A glutamate on one helix of the target lay where the two halves of the binding site met, with aspartates on one side of it and a patch of leucine and alanine on the other. The target was the bifunctional 4-hydroxy-2-oxoglutarate aldolase/2-dehydro-3-deoxy-phosphogluconate aldolase from Bacillales, and the binder was a nanobody of 121 residues. All structures and outcomes here were computed with a structural model, so they are plausible but untested.

Target sequence: MLSRKPTELLQALSERKIVAIIRGISADKGDAAAQALADGGIVFLEVTLNTDGALGMISRFRERYEGRLRIGAGTVLDLDDAREAAAAGAEYLISPNFDEEVLQFGLERGLDVWPGTMTPTEIVRAYKAGASAVKLFPMATLGVGYLKEIRAPLDRIPMVATGGVNLQNIRTVLDAGAAAVGLGSNLVDKKLIAEGKFEELRALAQSFTDEVEGVRRA

Starting design: EVQLVESGGGLVQPGGSLRLSCAASGFTSSIWSDGWFRQAPGQEREFVAAIIFSGGATDYSDSAEGRFTISRDNAKNTVYLQMNSLKPEDTGVYFCARRILDPGGRRLRVWGQGTQVTVSS

The two are predicted to dock like this:
């Protein structure tokens, strides 16, 4: 039997469905962006470590949004990244790849780790090594058909589908069996942020959260 | 030219203390963290402690926790490692390391030349 009991964090993610990915936005706009996303109903934020000021954002968001947001680090490529993200207060670690040292470090520190995977071998190895879920990436290239096929033999391993998810296809991706989705620029819109259009960002976030919750607004 | 220069190593008896210093100069890139690593003869370099530039959060290896303290003086651009209750297994060359973010978003590490710490009766 391959399956395990979900972690508290993964259980919460499976209810909320969305990880918003903050990548490469200006550090001085990060707080306003996080507020807009939270006001739109986003609960899970990932700050990528290739973003200037990322560690500071993680720490501030953990403090400011305690009890409201779940803050993680993305692009965690090696043990040094993992140590710094954990020290900054990240609750979960996400990467484009599977690095076993990062996984074991996160497990030792009580963090969820969601390694990036493509193939059944990678998915099973990461899960058996202790990952609470895997990131299925890049979904824009792989497609929903790939997700459906890979779910058939691996339906007990939670998968976060990342890449190319938008408002038009998010329901289809979830219906295909993804536990949650990772949303980058289609949600965390760099142009809206750069132009200071945070009410529009909030409304965009609300459109996504409404869609996954089944809420219709007139 | 970027430089990290360690000092404060030496010979100490078990149970003793040492304070290592690392003076940084020439850095213009965004600083992510400073840290200490050590290397015993015939072994790979291992993590000891790190301090995050933003906010000053720290992390320690299992062997260092409770005995070593990393700290930073931003005015002097210097990072310290206070080592207490030293044991023979703490013997090795201690390296200061600084992580920076380059304009392309890569995280890079710069190393000092190291300072010898010997714990022996």
């Amino acid at each position: 039997m391959l399956s395990r009991k979900p972690t508290e964090l993964l259980q919460a993610l499976s209810e909320r469905k969305i990880v918003a990915i903050i990548r490469g936005i200006s550090a001085d706009k990060g707080d306003a962006a996080a507020q807009a996303l939270a006001d739109g109903g986003i609960v899970f934020l990932e700050v990528t470590l290739n973003t200037d000021g990322a560690l500071g954002m993680i720490s501030r968001f953990r403090e400011r949004y305690e009890g409201r947001l779940r803050i993680g680090a993305g692009t965690v490529l090696d043990l040094d990244d993992a140590r710094e993200a954990a020290a900054a207060g990240a609750e979960y670690l996400i990467s484009p790849n599977f690095d076993e040292e990062v996984l074991q470090f996160g497990l030792e520190r009580g963090l969820d780790v969601w390694p990036g995977t493509m193939t059944p071998t990678e998915i099973v190895r990461a899960y058996k090594a202790g990952a609470s879920a895997v990131k299925l990436f890049p979904m824009a290239t792989l497609g929903v058909g790939y997700l459906k096929e890979i779910r058939a033999p691996l339906d007990r391993i939670p998968m976060v589908a990342t890449g190319g998810v938008n408002l038009q296809n998010i329901r289809t991706v979830l219906d295909a069996g993804a536990a949650a989705v990772g949303l980058g620029s289609n949600l965390v819109d760099k142009k809206l942020i750069a132009e200071g259009k945070f009410e529009e960002l909030r409304a965009l976030a609300q459109s996504f959260t409404d869609e996954v919750e089944g809420v219709r607004r007139a | 030219e970027v430089q990290l220069v360690e000092s404060g190593g030496g010979l100490v008896q078990p149970g003793g203390s040492l304070r290592l210093s690392c003076a940084a100069s020439g850095f213009t890139s965004s600083i992510w963290s400073d840290g200490w690593f050590r290397q015993a003869p015939g072994q790979e370099r291992e993590f000891v402690a790190a301090i995050i530039f933003s906010g000053g959060a720290t992390d320690y290896s299992d062997s260092a926790e409770g005995r070593f303290t990393i700290s930073r003086d931003n005015a002097k651009n210097t990072v310290y490692l206070q080592m207490n209750s030293l044991k023979p297994e703490d013997t090795g060359v201690y390296f200061c390391a600084r992580r920076i973010l380059d304009p392309g978003g890569r995280r890079l590490r710069v190393w000092g030349q190291g300072t010898q710490v010997t714990v022996s009766s």

Numbering ran sequentially along each chain, with no antibody scheme. In the starting design, the binder's S33 and R99 met that glutamate, E84. The CDR3 arginines R99, R107 and R109 faced the target's D80 and D81, while W32 in CDR1 and I52 in CDR2 rested on the target's L55. Each trial was made from the best design so far, called the baseline, and compared with it.

Trial 1, I52V, gave a poorer predicted binder. The isoleucine had sat against the target's L55, E84 and A87. Valine is one carbon smaller and may have filled that space less well, although the model could not place the variant reliably. The starting design remained the baseline.

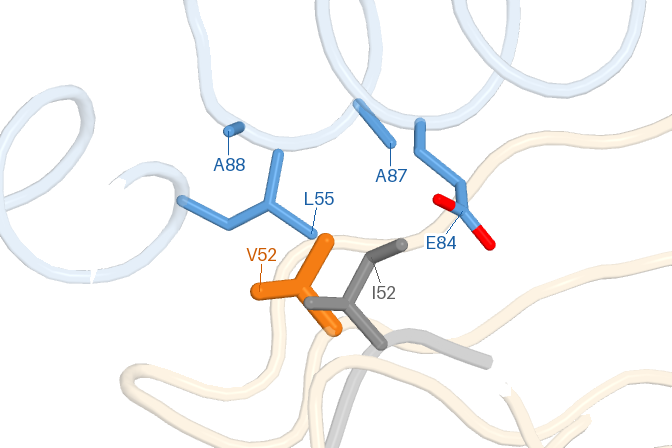
I52V beside the target's L55, E84, A87 and A88, with the old side chain in gray, the new one in orange and target residues in blue. In every panel, a dashed line is a polar contact in that particular model; the text goes by what most predictions agree on, which may be fewer bonds.

With R107S, in trial 2, predicted binding was far weaker. The arginine had formed a salt bridge with the target's D81, hydrogen-bonded to the backbone of L49 and T75, and lain against L49. Serine has neither the charge nor the reach for this, which probably explained why no dependable complex emerged.

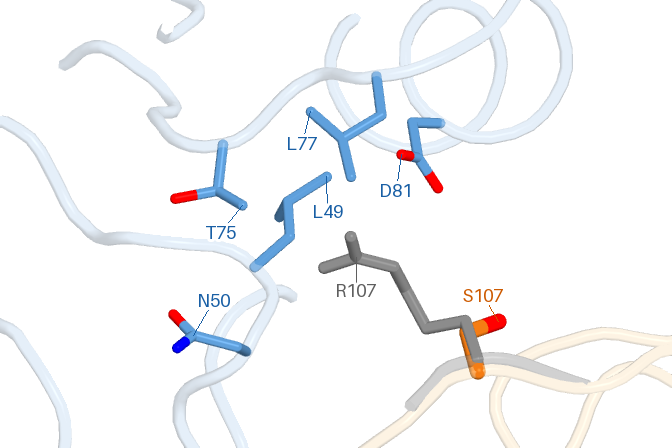
R107S laid onto the baseline's pose, with the target's L49, N50, T75, L77 and D81.

Trial 3 combined L101I+R107M+R109G and ranked far lower. In the baseline, the binder's L101 touched the target's D52, and its R107 and R109 paired with D81 and D80, respectively. Removing positive charges opposite an acidic surface was a likely cause, but the variant's position was uncertain and no single replacement could be blamed.

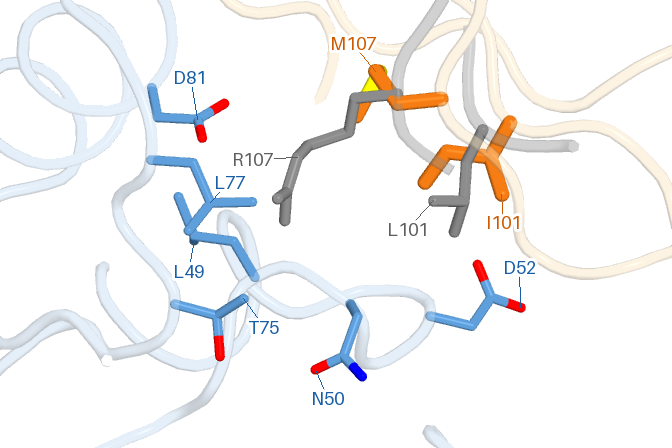
R107M and L101I superimposed on the baseline's pose, near the target's L49, D52, T75 and D81.

R99N, in trial 4, left the design far less likely to bind, by the model. The binder's R99 had bridged the target's D81 and E84 while leaning on D80. A short, neutral asparagine presumably could not span those carboxylates or offset their charge, and no clear binding mode was found.

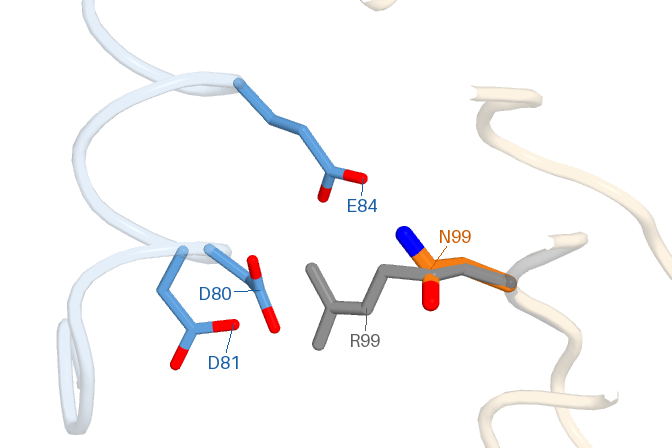
R99N laid onto the baseline's pose, with the target's D80, D81 and E84.

In trial 5, W32K+S33Y+R107Y made predicted binding much weaker. The tryptophan had covered the target's L49 and L55, the serine had hydrogen-bonded to E84, and the arginine had paired with D81. All three roles were disturbed at once, and the variant gave no trustworthy structure to help tell the effects apart.

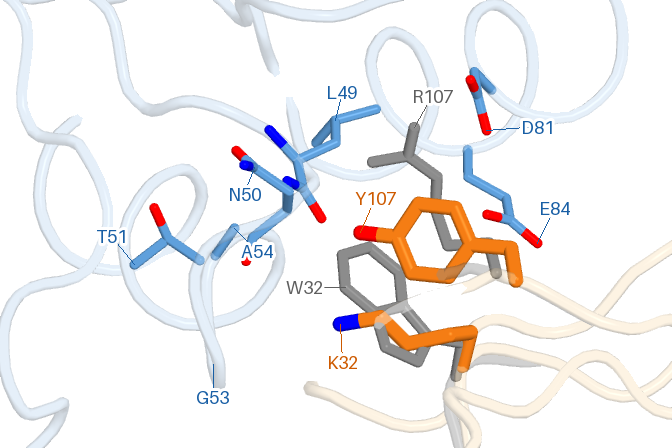
R107Y and W32K overlaid on the baseline's pose, among target residues including L49, N50, D81 and E84.

Trial 6 tested F53R, which ranked lower. This CDR2 phenylalanine had made no consistent contact with the target, and the arginine variant could not be positioned with confidence. The contacts did not explain the result.

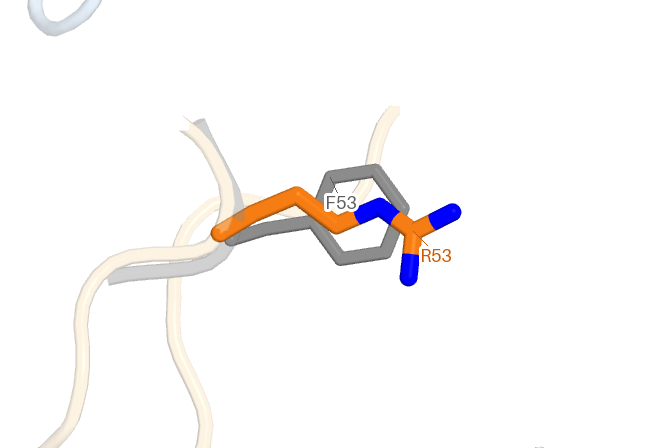
F53R, with no target residue near enough to be drawn.

S33Y alone, in trial 7, produced a far poorer predicted binder. The small serine had fitted against the target's E84 and hydrogen-bonded to it. Tyrosine also carries a hydroxyl, but at the far end of a ring that probably had no room there. The model settled on no firm arrangement, and the baseline was still the starting design.

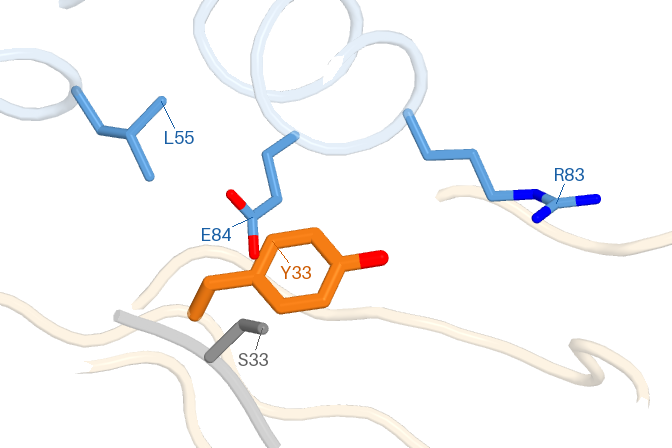
S33Y with the target's L55, R83 and E84.

Trial 8 made the binder replacement R109K, and predicted binding was far stronger. The arginine had both pressed against the target's D80 and formed a salt bridge with it, whereas lysine kept only the bridge. Its slimmer tip may have delivered the charge with less crowding, though the contacts hardly accounted for so large a gain. R109K entered the baseline.

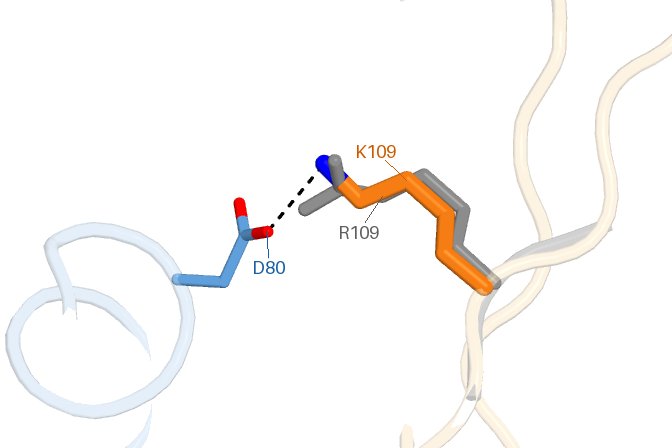
The binder's R109K beside the target's D80.

G55N, in trial 9, ranked higher. The glycine in CDR2 had had no lasting contact, while asparagine reached the target's S59, resting against it and forming a hydrogen bond. An amide suits a serine hydroxyl, and extending the interface this way plausibly helped. G55N was carried forward with R109K.

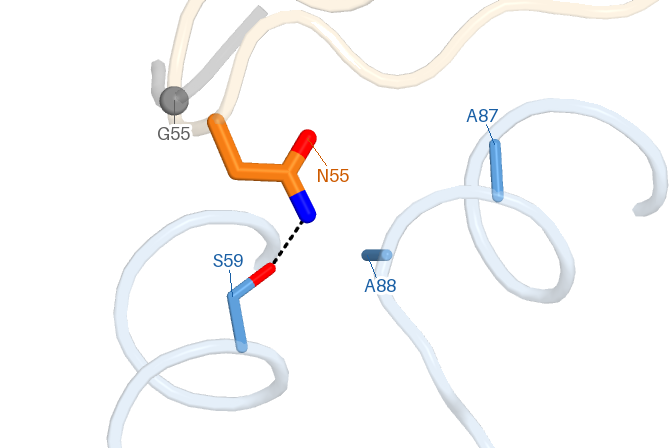
G55N with the target's S59, A87 and A88.

In trial 10, S33R made the design far less likely to bind, by the model. An arginine near the target's E84 might seem a natural match, yet it replaced the serine's close hydrogen bond and yielded no convincing complex. Taken with S33Y, this suggested that size mattered more than charge at this position.

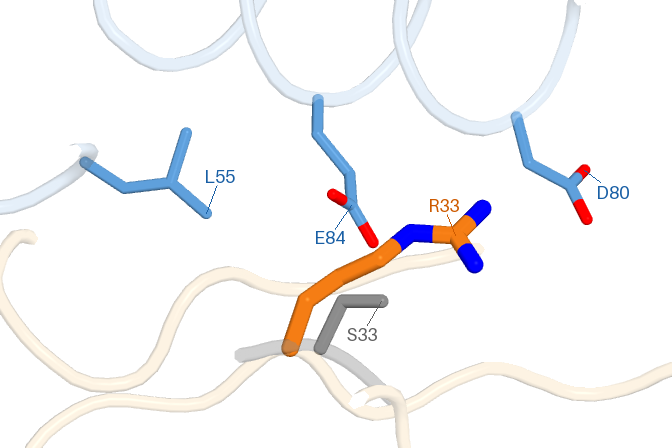
S33R with the target's L55, D80 and E84.

Trial 11, S30Y+A57M+L101I, ranked far lower. The binder's S30 had only grazed the target's D52, its L101 had lain against that same aspartate, and its A57 had sat on A87. Two bulkier side chains and a differently branched one may have spoiled the fit, but the variant was not reliably placed and the loss could not be divided among them.

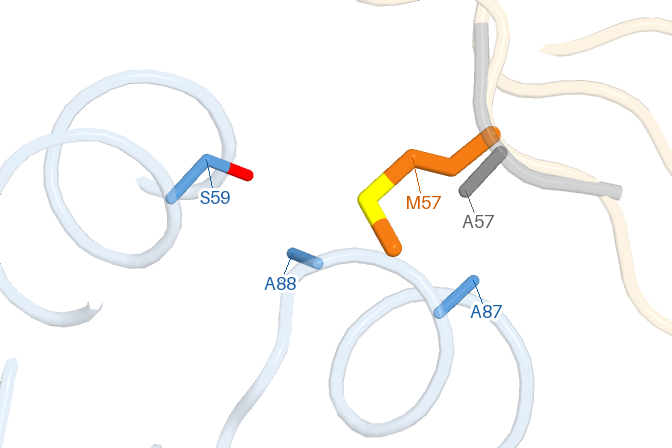
A57M with the target's S59, A87 and A88.

Trial 12 restored the binder's arginine with K109R, and predicted binding became much weaker. The salt bridge to the target's D80 persisted, and the arginine again pressed on that aspartate, while the binder's R99 stopped doing so. The two arginines may therefore have competed for space. Lysine stayed in the baseline.

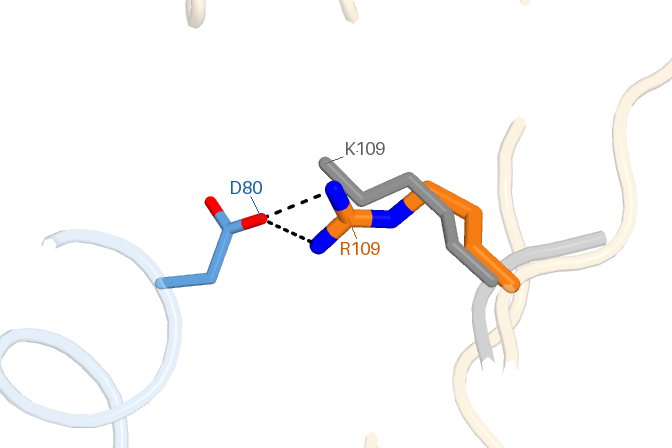
The binder's K109R beside the target's D80.

N55L, in trial 13, left the ranking about the same. The leucine gave up the hydrogen bond to the target's S59 but still touched that serine, and it also reached the target's L55 and A88. Nonpolar contact apparently made up for the lost polar one. The baseline kept its asparagine.

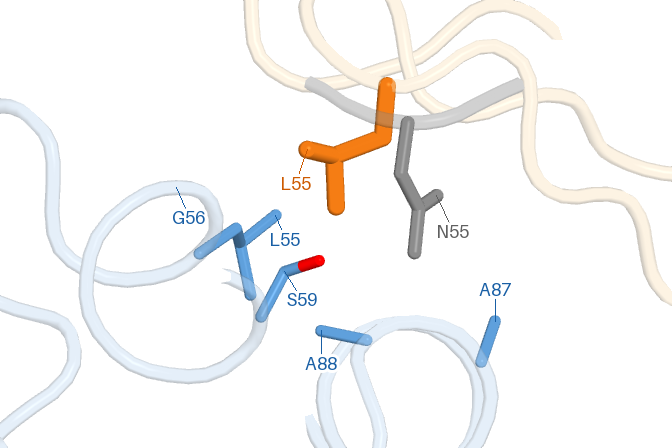
The binder's N55L with the target's L55, G56, S59, A87 and A88.

Trial 14, W32L, gave a better predicted binder. In the baseline, the tryptophan spread over the target's L49, A54 and L55, whereas leucine touched only L55. Fewer contacts were no explanation for a gain, but a smaller hydrophobic side chain may have let the neighbouring loops sit more comfortably. W32L joined the baseline.

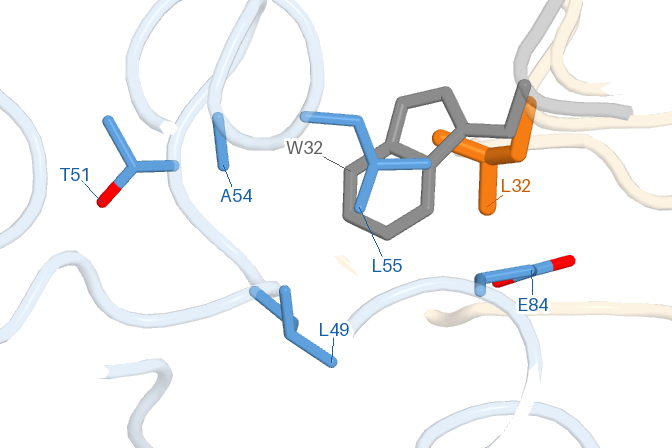
W32L with the target's L49, T51, A54, L55 and E84.

With L32Y+D59K+R99K, in trial 15, the design ranked far lower. The binder's L32 had touched the target's L55, its D59 had paired with the target's R109, and its R99 had bridged D81 and E84. D59K would set like charges face to face, and lysine at 99 lacks arginine's broad group for engaging neighbouring acids. Either could have hurt, as could the tyrosine, and no credible complex was available to decide.

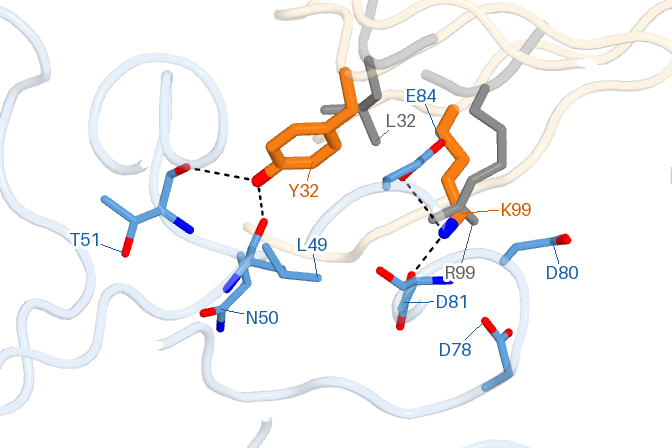
R99K and L32Y among target residues including L49, D80, D81 and E84.

Trial 16 combined I52V+S54A+A57G, and predicted binding was stronger. Valine kept the isoleucine's contacts with the target's L55, E84 and A87. Alanine, like the serine before it, only brushed the target's L55 and G56, and glycine nearly lost touch with A87. Elsewhere, the binder's N55 gained a hydrogen bond to the backbone of A87 and renewed its close contact with S59, while the binder's D59 came against the target's R83.

Since I52V alone had ranked lower in trial 1, its effect may have depended on its surroundings, or the other replacements may have outweighed it. The smaller side chains perhaps let CDR2 settle closer, but none could take the credit alone. All three were kept.

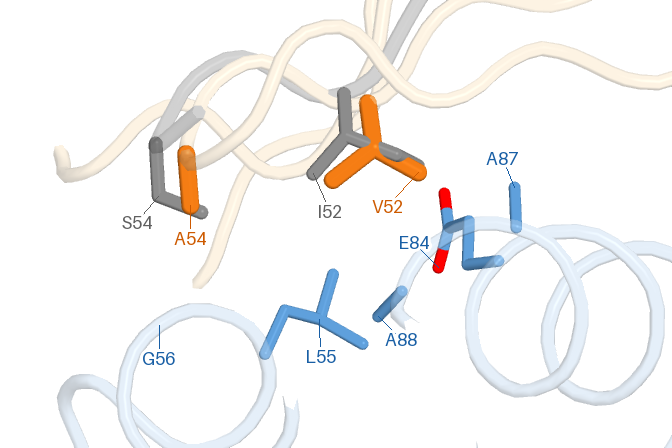
I52V and S54A with the target's L55, G56, E84, A87 and A88.

The best design overall carried W32L+I52V+S54A+G55N+A57G+R109K. It ranked far higher than the start, and its interface was predicted with confidence.

Final design: EVQLVESGGGLVQPGGSLRLSCAASGFTSSILSDGWFRQAPGQEREFVAAIVFANGGTDYSDSAEGRFTISRDNAKNTVYLQMNSLKPEDTGVYFCARRILDPGGRRLKVWGQGTQVTVSS

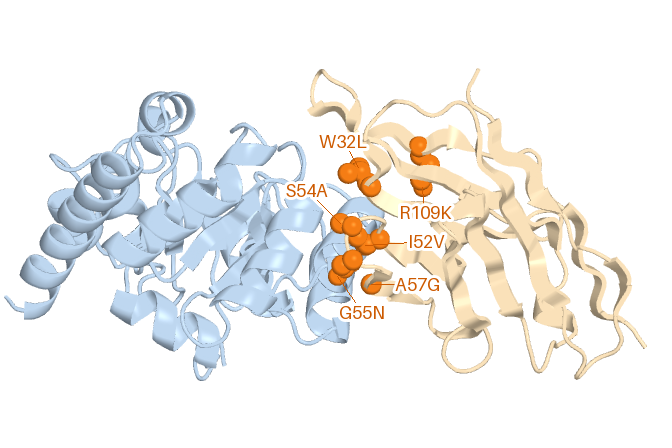
The whole final complex, with the target in pale blue, the binder in pale orange and side chains that differ from the start as orange spheres.

The predictions favored a binder that met the target's acidic D80, D81 and E84 with positive charge from CDR3. That meant arginine at 99 to bridge D81 and E84, arginine at 107 to reach D81 and the backbone of T75, and lysine in preference to arginine at 109, opposite D80. Next to E84, they favored a small hydrogen-bonding serine at binder position 33.

Over the target's L55 and A87, the model preferred modest hydrophobic side chains: leucine at binder position 32, and isoleucine at 52 or, alongside smaller residues at 54 and 57, valine. Binder position 55 did about equally well with asparagine or leucine against the target's S59. At the rim, the binder's D59 and the backbone of its Y60 held the target's R109, and its F47 lay on R83, though none of these was tested alone. The changes to avoid, by these predictions, were bulk at binder position 33, arginine at 53, and short, neutral replacements for the arginines at 99 and 107.